# Designing a minibinder for the helix and strand edge of RsbS

The surface covered here is a helix bearing both acidic and hydrophobic side chains, next to an exposed strand edge and a loop that leads into a second helix. It belongs to RsbS, a negative regulator of sigma-B from *Labilithrix luteola*, and a 93-residue minibinder lays its own sheet against it. The structures are computed, and every verdict on binding reflects a prediction model's view of the interface, not a measurement.

Target sequence: MDKNAVRKIGQMLLVVVPPDLTDSDIIELRREAVKSARKYASTWVLLDFSEVQICDSYFGRFIHSMSQMAQLVGAEAIVCGLSDAVVETLVDMGLWLEGVRVTLDVDSALALTTKAKK

Starting binder: PSLEERVLKFALRRVRKLQGLEIESYEVTVRGDKLKLKVRFKSGVEVEIAIQINRPGVNMVIYPKSEDQVGLIARFDLNDPAFERLLEEAERQ

Modelled complex:
């Protein structure tokens, strides 16, 4: 697990998704994200996929798990950094998170959350 | 109209409403059960939509190609009367 995978930016918790997700990675990243979100009272959780080149079945489970985590701590999930290849796999999987918002990158997500436009 | 045409109209309506902008042009690629839309708005904003129709499911990812725009990950169910109403609304313009 990258030691900098979970970081605070204002009211947003930035979660940098590792390129090689495993079941243990999902558990560890969720645990760290919950701890940090509560510590900082985060209202947004941003999942940054910019380093993900290959995705598999763990990808959908990770998004689902992090969306559930965000609800539990009273935060909203956003994803960013999706490549065309990752989007293609995501649409194929049948695992789905209705209402998860997507931005181009971290800066776009910050703009969205600071302007509070819904 | 074919299911693909119905879903295409719905997707265009959805992205127009999501962005609050007027569409200038779009390109559609159809490959089997998948549609890919590349949408350009009059403002210069670009958004792409990846769709898979796997009955009864319609999986959709709307993802921006321009800064400060919002997309959406969504799934719809062709057996859901609420979704059928959304398809009909998109067909009426």
């Amino acid at each position: 697990m990258d030691k900098n995978a979970v970081r605070k930016i204002g009211q947003m918790l930035l979660v940098v998704v590792p390129p090689d997700l495993t079941d243990s990675d999902i558990i560890e990243l969720r645990r760290e994200a919950v701890k940090s979100a509560r510590k900082y009272a985060s209202t947004w959780v941003l999942l940054d996929f910019s380093e993900v080149q290959i995705c598999d079945s763990y990808f959908g489970r990770f998004i689902h798990s992090m969306s559930q985590m965000a609800q539990l701590v009273g935060a909203e999930a956003i994803v960013c950094g999706l490549s065309d290849a990752v989007v293609e796999t995501l649409v194929d999987m049948g695992l789905w998170l209705e209402g998860v918002r997507v931005t181009l990158d971290v800066d776009s997500a910050l703009a969205l959350t600071t302007k509070a436009k819904k | 109209p074919s299911l693909e045409e119905r879903v295409l109209k719905f997707a265009l309506r959805r992205v127009r409403k999501l962005q609050g902008l007027e569409i200038e042009s779009y390109e559609v690629t159809v490959r089997g059960d998948k549609l890919k839309l590349k949408v350009r708005f009059k403002s210069g904003v670009e958004v792409e939509i990846a769709i898979q129709i796997n009955r009864p499911g319609v999986n959709m990812v709307i993802y921006p190609k321009s800064e400060d725009q919002v997309g959406l990950i969504a799934r719809f169910d062709l057996n859901d009367p609420a979704f059928e109403r959304l398809l009909e609304e998109a067909e009426r313009q």

Substitutions always refer to the binder. Each variant is built on, and compared with, the best design so far, called the current lead.

## Along the strand edge

P64->V appears strongly detrimental to predicted binding. The proline, in the binder's fourth strand, rests against target V102 and T103, and with valine the model finds no reliable placement for the binder. Both residues are small and nonpolar, so proline's ring shape or backbone constraint may be what matters.

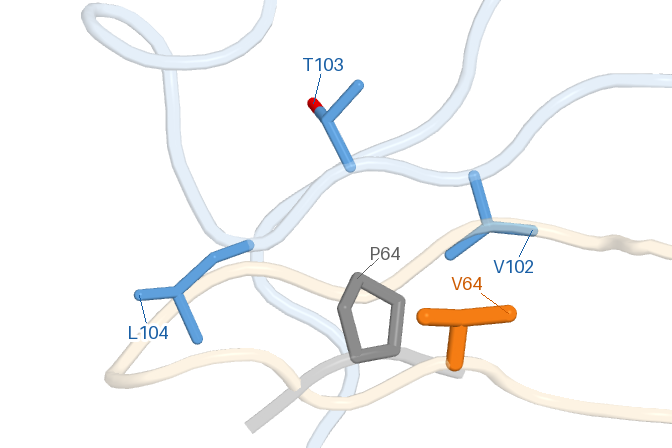
P64->V laid onto the earlier pose near target V102, T103 and L104, with the old side chain gray, the new one orange and target residues blue. Throughout, dashed lines are the polar contacts of just the one model drawn; the discussion ignores those that don't recur across predictions.

Predicted binding after K65->A + E67->Q is far worse than that of the current lead. This loop pair gives up a salt bridge from K65 to target D84 while removing a negative charge near target D105. The binding mode becomes uncertain, perhaps because the lost bridge outweighs any relief from repulsion.

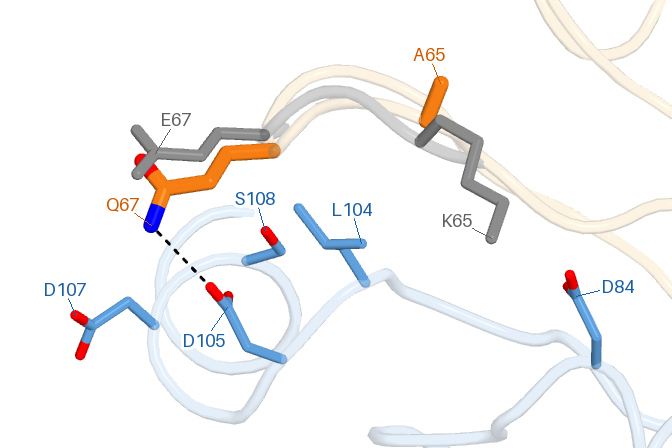
K65->A + E67->Q near target D84, L104 and D105.

The computed effect of G71->D is sharply negative. G71, in the fifth strand, forms a backbone hydrogen bond with target V102, and the variant has no dependable docked structure. Such close pairing probably leaves little room for a side chain, particularly a charged one.

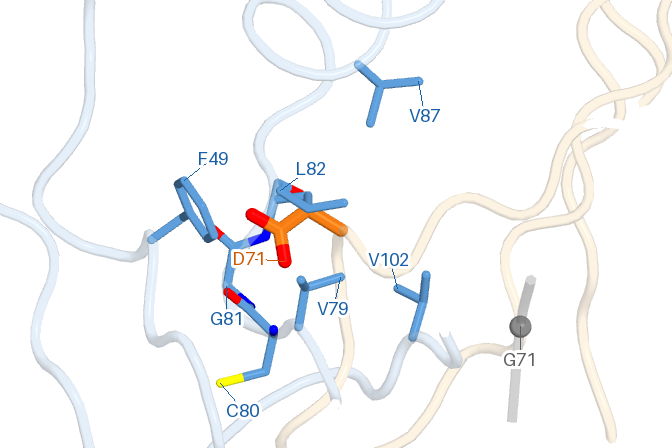
G71->D laid onto the earlier pose near target V79, L82, V87 and V102.

R75->M appears very harmful to modelled binding. The fifth-strand arginine lies against target W96; methionine keeps that contact, reaches target L95 and adds a backbone hydrogen bond to target L97. Meanwhile, target E88 switches partners from binder K34 to K36, and target V100 from binder I73 to L72. These contacts do not clearly explain the drop.

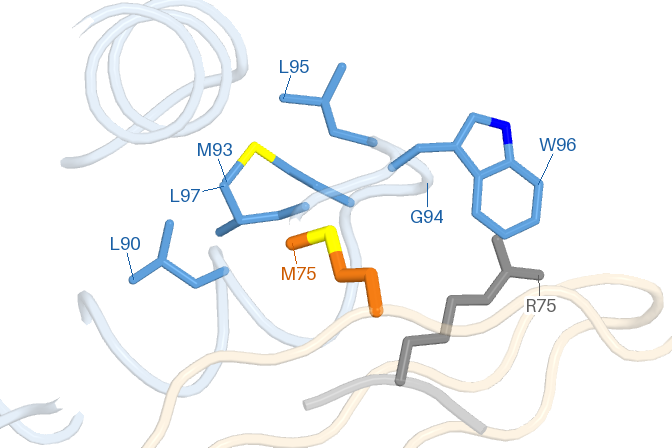
R75->M near target L95, W96 and L97.

Binding after E48->W + G71->S is predicted to fall far below the current lead's. Tryptophan removes a third-strand acid close to target D84 but adds bulk, serine occupies the strand-pairing position, and no convincing complex emerges. A second setback at 71 fits a need for glycine, though tryptophan could also be responsible.

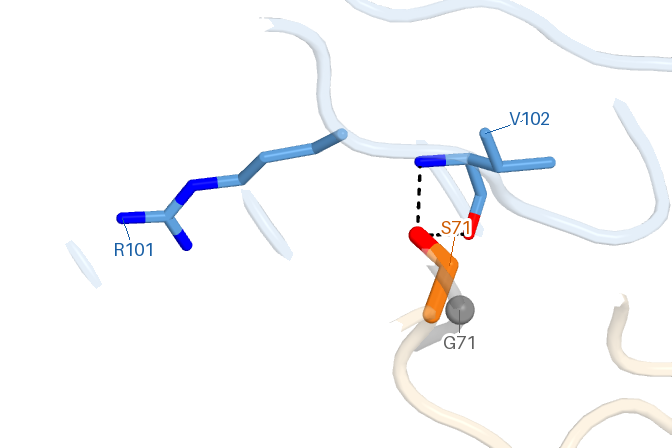
G71->S beside target R101 and V102.

## The loop and its surroundings

The predicted effect of K34->R + E67->P is positive. Arginine, in the second strand, preserves lysine's salt bridges to target E88 and D92. Proline replaces an acid near target D105 with a ring that nestles against target L104. Trading repulsion for nonpolar contact is a plausible explanation, but the two changes cannot be separated. Both enter the current lead.

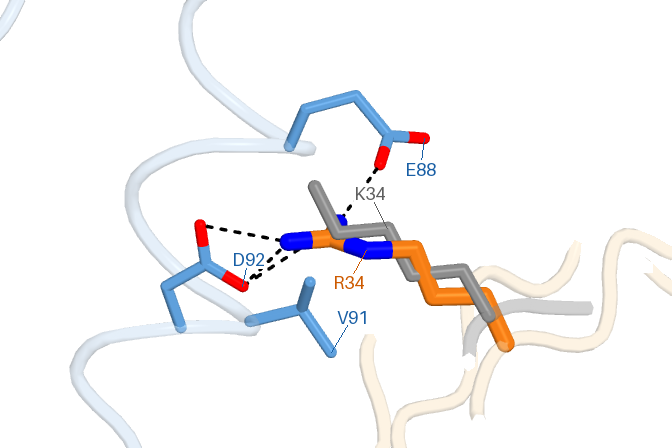
K34->R near target E88, V91 and D92.

P67->D appears to weaken predicted binding severely. The contact with target L104 gives way to a like charge near target D105. Binder D68 also loses its backbone hydrogen bond to target S108, and binder I73 leaves target L97 and V100 for V79, suggesting that the disturbance spreads along the strand.

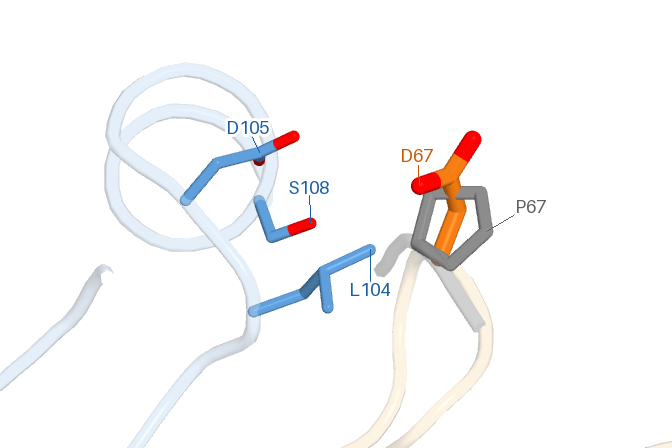
P67->D near target L104, D105 and S108.

Modelled binding after L8->A is better than that of the current lead, and the alanine is kept. Position 8 lies in the binder's first helix, where neither residue makes lasting contact with the target. Binder I73 picks up target L95, so any benefit is presumably indirect.

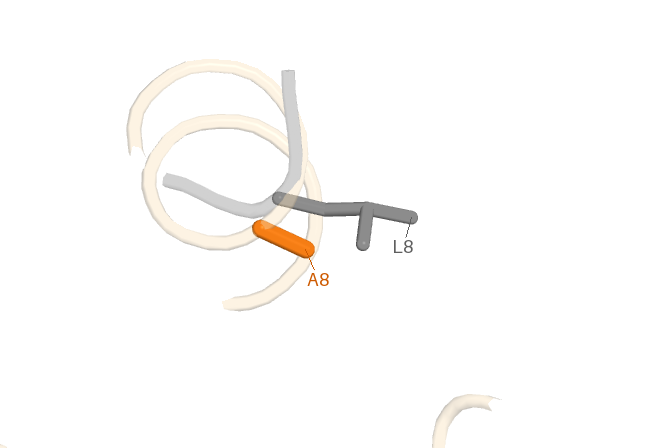
L8->A, with no target residue close enough to be drawn.

The computed effect of P67->I + V70->W is strongly negative. Isoleucine meets target S108 instead of L104. Further along the loop, valine's contact with target R101 expands, with tryptophan, to include target I78, T103 and L112. The broader contact may not compensate for losing proline, or the large ring may strain the fit.

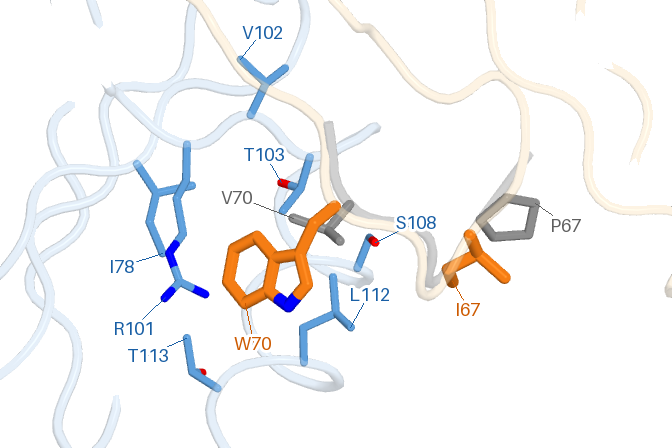
P67->I + V70->W near target I78, R101, T103, S108 and L112.

## Across the acidic helix

V61->I + P64->I appears highly detrimental to predicted binding. These fourth-strand residues originally touch target V87 and V91 (from 61) and V102 and T103 (from 64), but the variant cannot be placed reliably. Given the earlier valine result, losing P64 is the likelier cause.

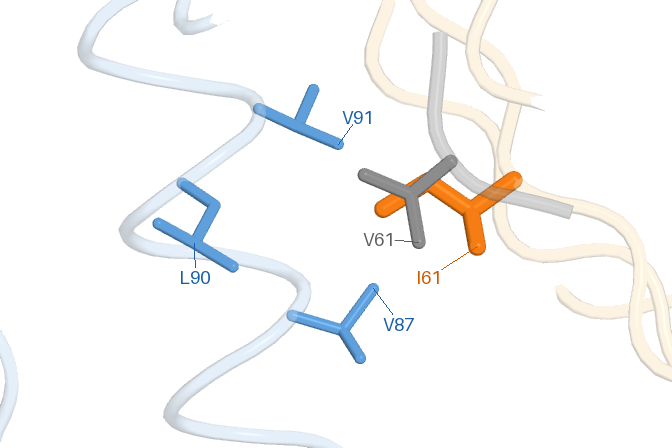
V61->I near target V87, L90 and V91.

Binding after R34->S is expected to be worse than that of the current lead. Arginine bridges to target E88 and D92, whereas short, neutral serine holds no steady contact. This single change argues for a long, positive side chain facing those acids.

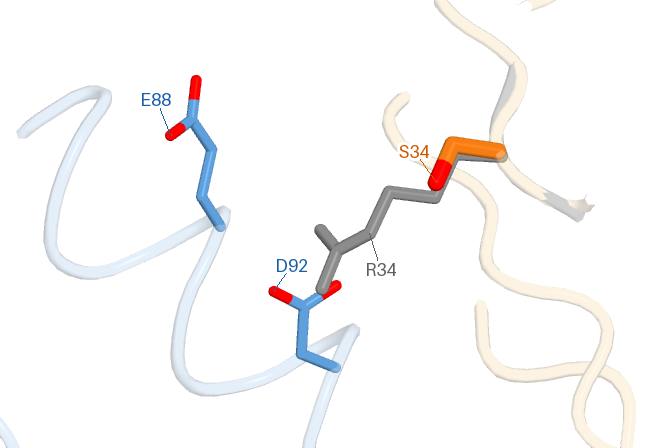
R34->S opposite target E88 and D92.

The modelled effect of Q52->F + N59->D is large and negative. In the third strand, phenylalanine leans on target V91, which glutamine only grazes. In the fourth, however, aspartate loses asparagine's hydrogen bond to the V91 backbone and its close fit against V91 and G94. Aspartate cannot donate that bond, and brings negative charge toward an acidic helix, which may explain the decline.

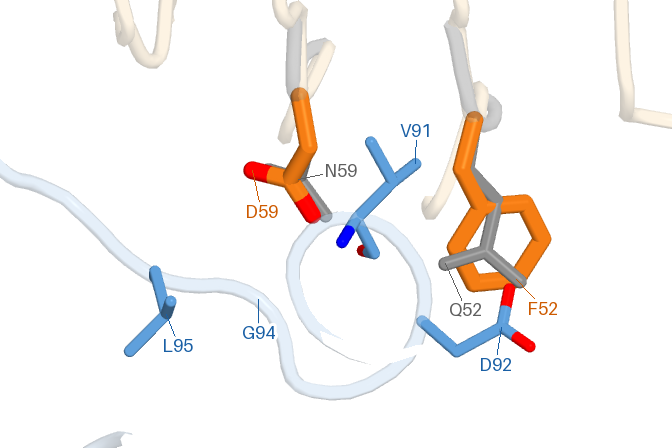
Q52->F + N59->D near target V91, D92, G94 and L95.

Y63->H appears to cost a great deal of predicted binding. Histidine retains this fourth-strand tyrosine's contact with target V87 but loses its hydrogen bond to target D84, probably for lack of reach. Other contacts shift too, including loss of the bond between binder D68 and target S108.

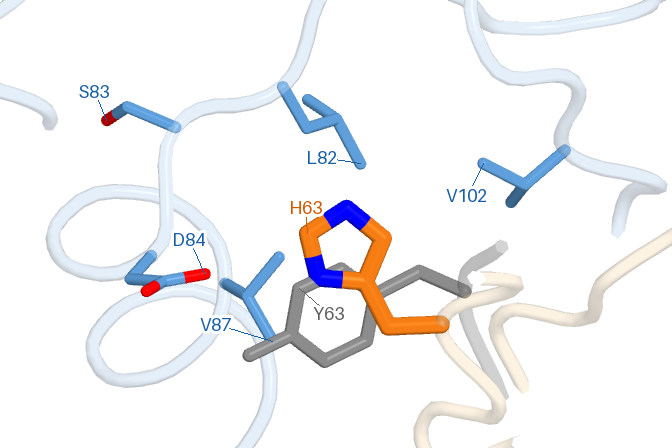
Y63->H near target D84, V87 and V102.

Computed binding after R40->K + Q52->R is on par with the current lead, which stays unchanged. Neither residue at second-strand position 40 engages the target. R52 improves on glutamine's glancing contact, lying against target V91 and hydrogen bonding to the backbone of target D92, but binder I73 loses target L95. The changes may cancel out.

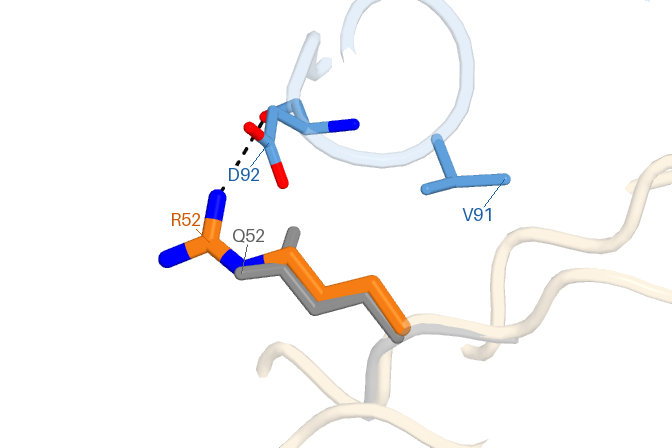
Q52->R near target V91 and D92.

## Where the binder's sheet meets the target

The predicted effect of I51->Y + L72->S is heavily negative. Third-strand I51 only brushes target V91, while fifth-strand L72 sits against target G99. The variant has no well-defined binding mode. Tyrosine might crowd the sheet, or serine might remove useful nonpolar cover at the strand pairing.

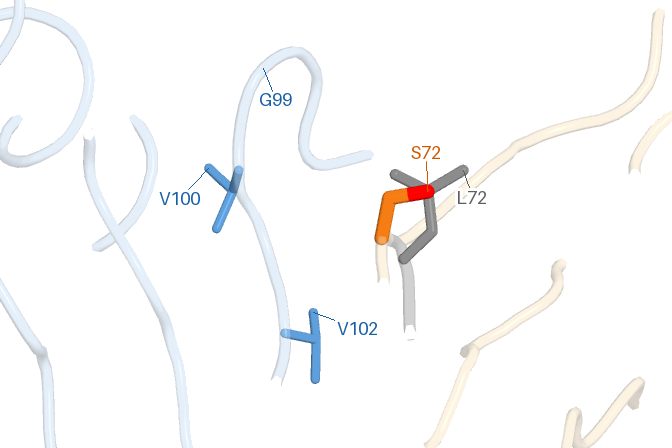
L72->S near target G99, V100 and V102.

V61->I + A74->S appears beneficial to predicted binding, and both substitutions join the current lead. Isoleucine keeps valine's contacts with target V87 and V91 and also reaches target L90. Fifth-strand serine gives up alanine's faint contacts with target L95 and L97, and binder N59 loosens from target V91 and G94. Filling the hydrophobic patch is an attractive explanation, although isoleucine is never tested alone.

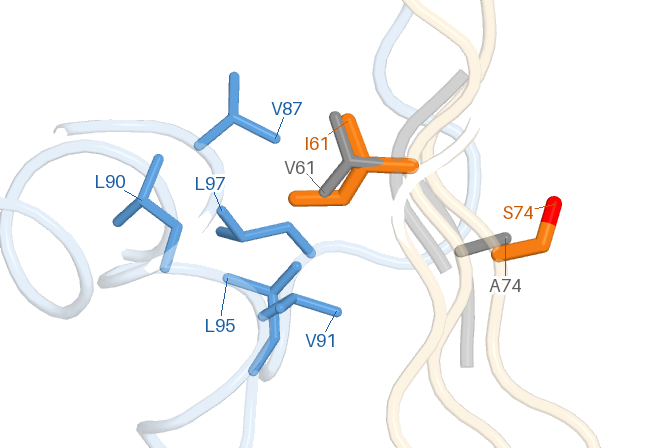
V61->I + A74->S near target V87, L90, V91, L95 and L97.

Modelled binding after I51->G + P67->E is much worse than that of the current lead. Position 51 remains marginal to target V91, while glutamate exchanges proline's contact with target L104 for a like charge near target D105. This echoes the aspartate result, though glycine could also weaken the binder's sheet.

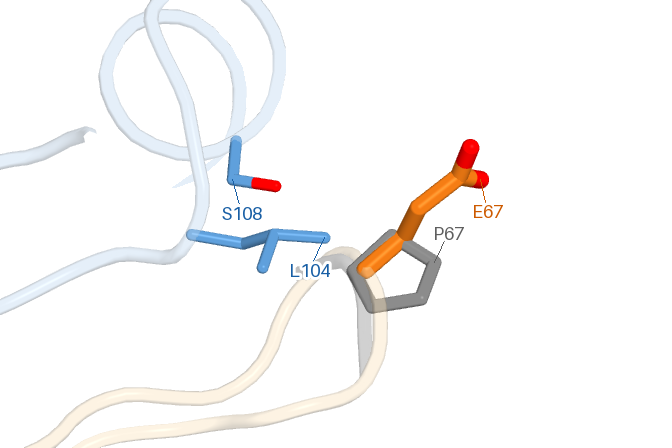
P67->E near target L104 and S108.

The computed effect of K36->R + A50->W is markedly negative. In the second strand, arginine fails to keep lysine's salt bridge to target E88. In the third, tryptophan presses on target D84, V87 and E88, where alanine scarcely reaches the helix. Its bulk may interfere with charge pairing there.

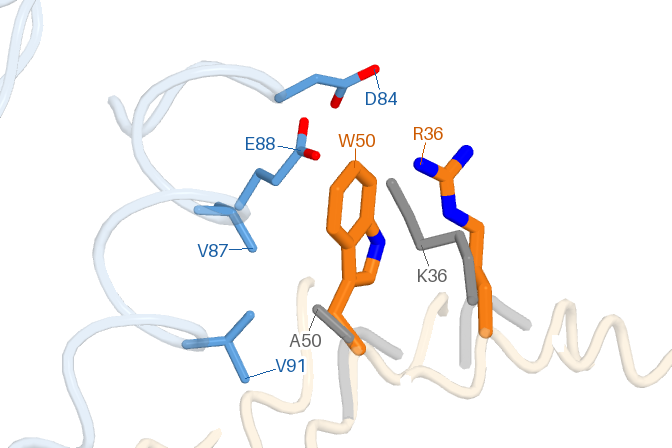
K36->R + A50->W near target D84, V87, E88 and V91.

## What this surface asks of a binder

The best design carries L8->A + K34->R + V61->I + E67->P + A74->S. Its interface is confidently modelled, and its predicted binding is far better than that of the start.

Final binder: PSLEERVAKFALRRVRKLQGLEIESYEVTVRGDRLKLKVRFKSGVEVEIAIQINRPGVNMIIYPKSPDQVGLISRFDLNDPAFERLLEEAERQ

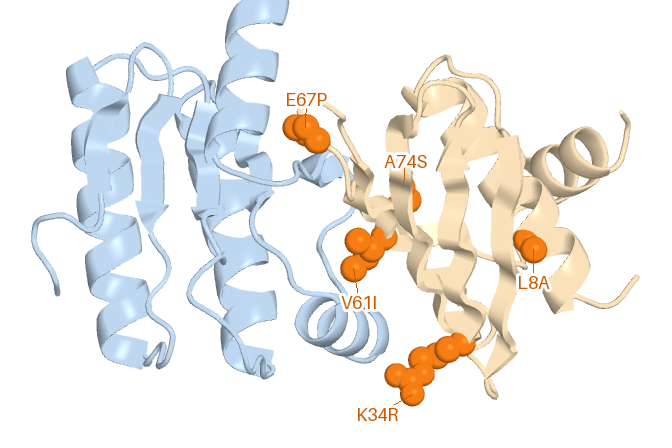
The final complex, with the target pale blue, the binder pale orange and side chains that differ from the start as orange spheres.

The predictions favor positive side chains around the target's acidic helix: binder R34 pairs with E88 and D92, R31 and K36 with E88, and K65 with D84. Between those acids, the target's V87, L90 and V91 suit a medium hydrophobic residue such as binder I61, while binder Y63 combines nonpolar contact with a hydrogen bond to target D84.

At the target's strand edge, the models favor backbone pairing through binder G71 and I73, supported by nonpolar V70 and L72. Proline is preferred at binder 64, against target V102 and T103, and at 67, against target L104. Arginine outperforms methionine at binder 75, for unclear reasons.

The predictions discourage acids at binder 67 and 71, replacing P64, and shortening R34 or Y63. Added aromatic bulk also fares poorly, though only ever alongside another substitution, and extra contacts alone are no guarantee of better predicted binding.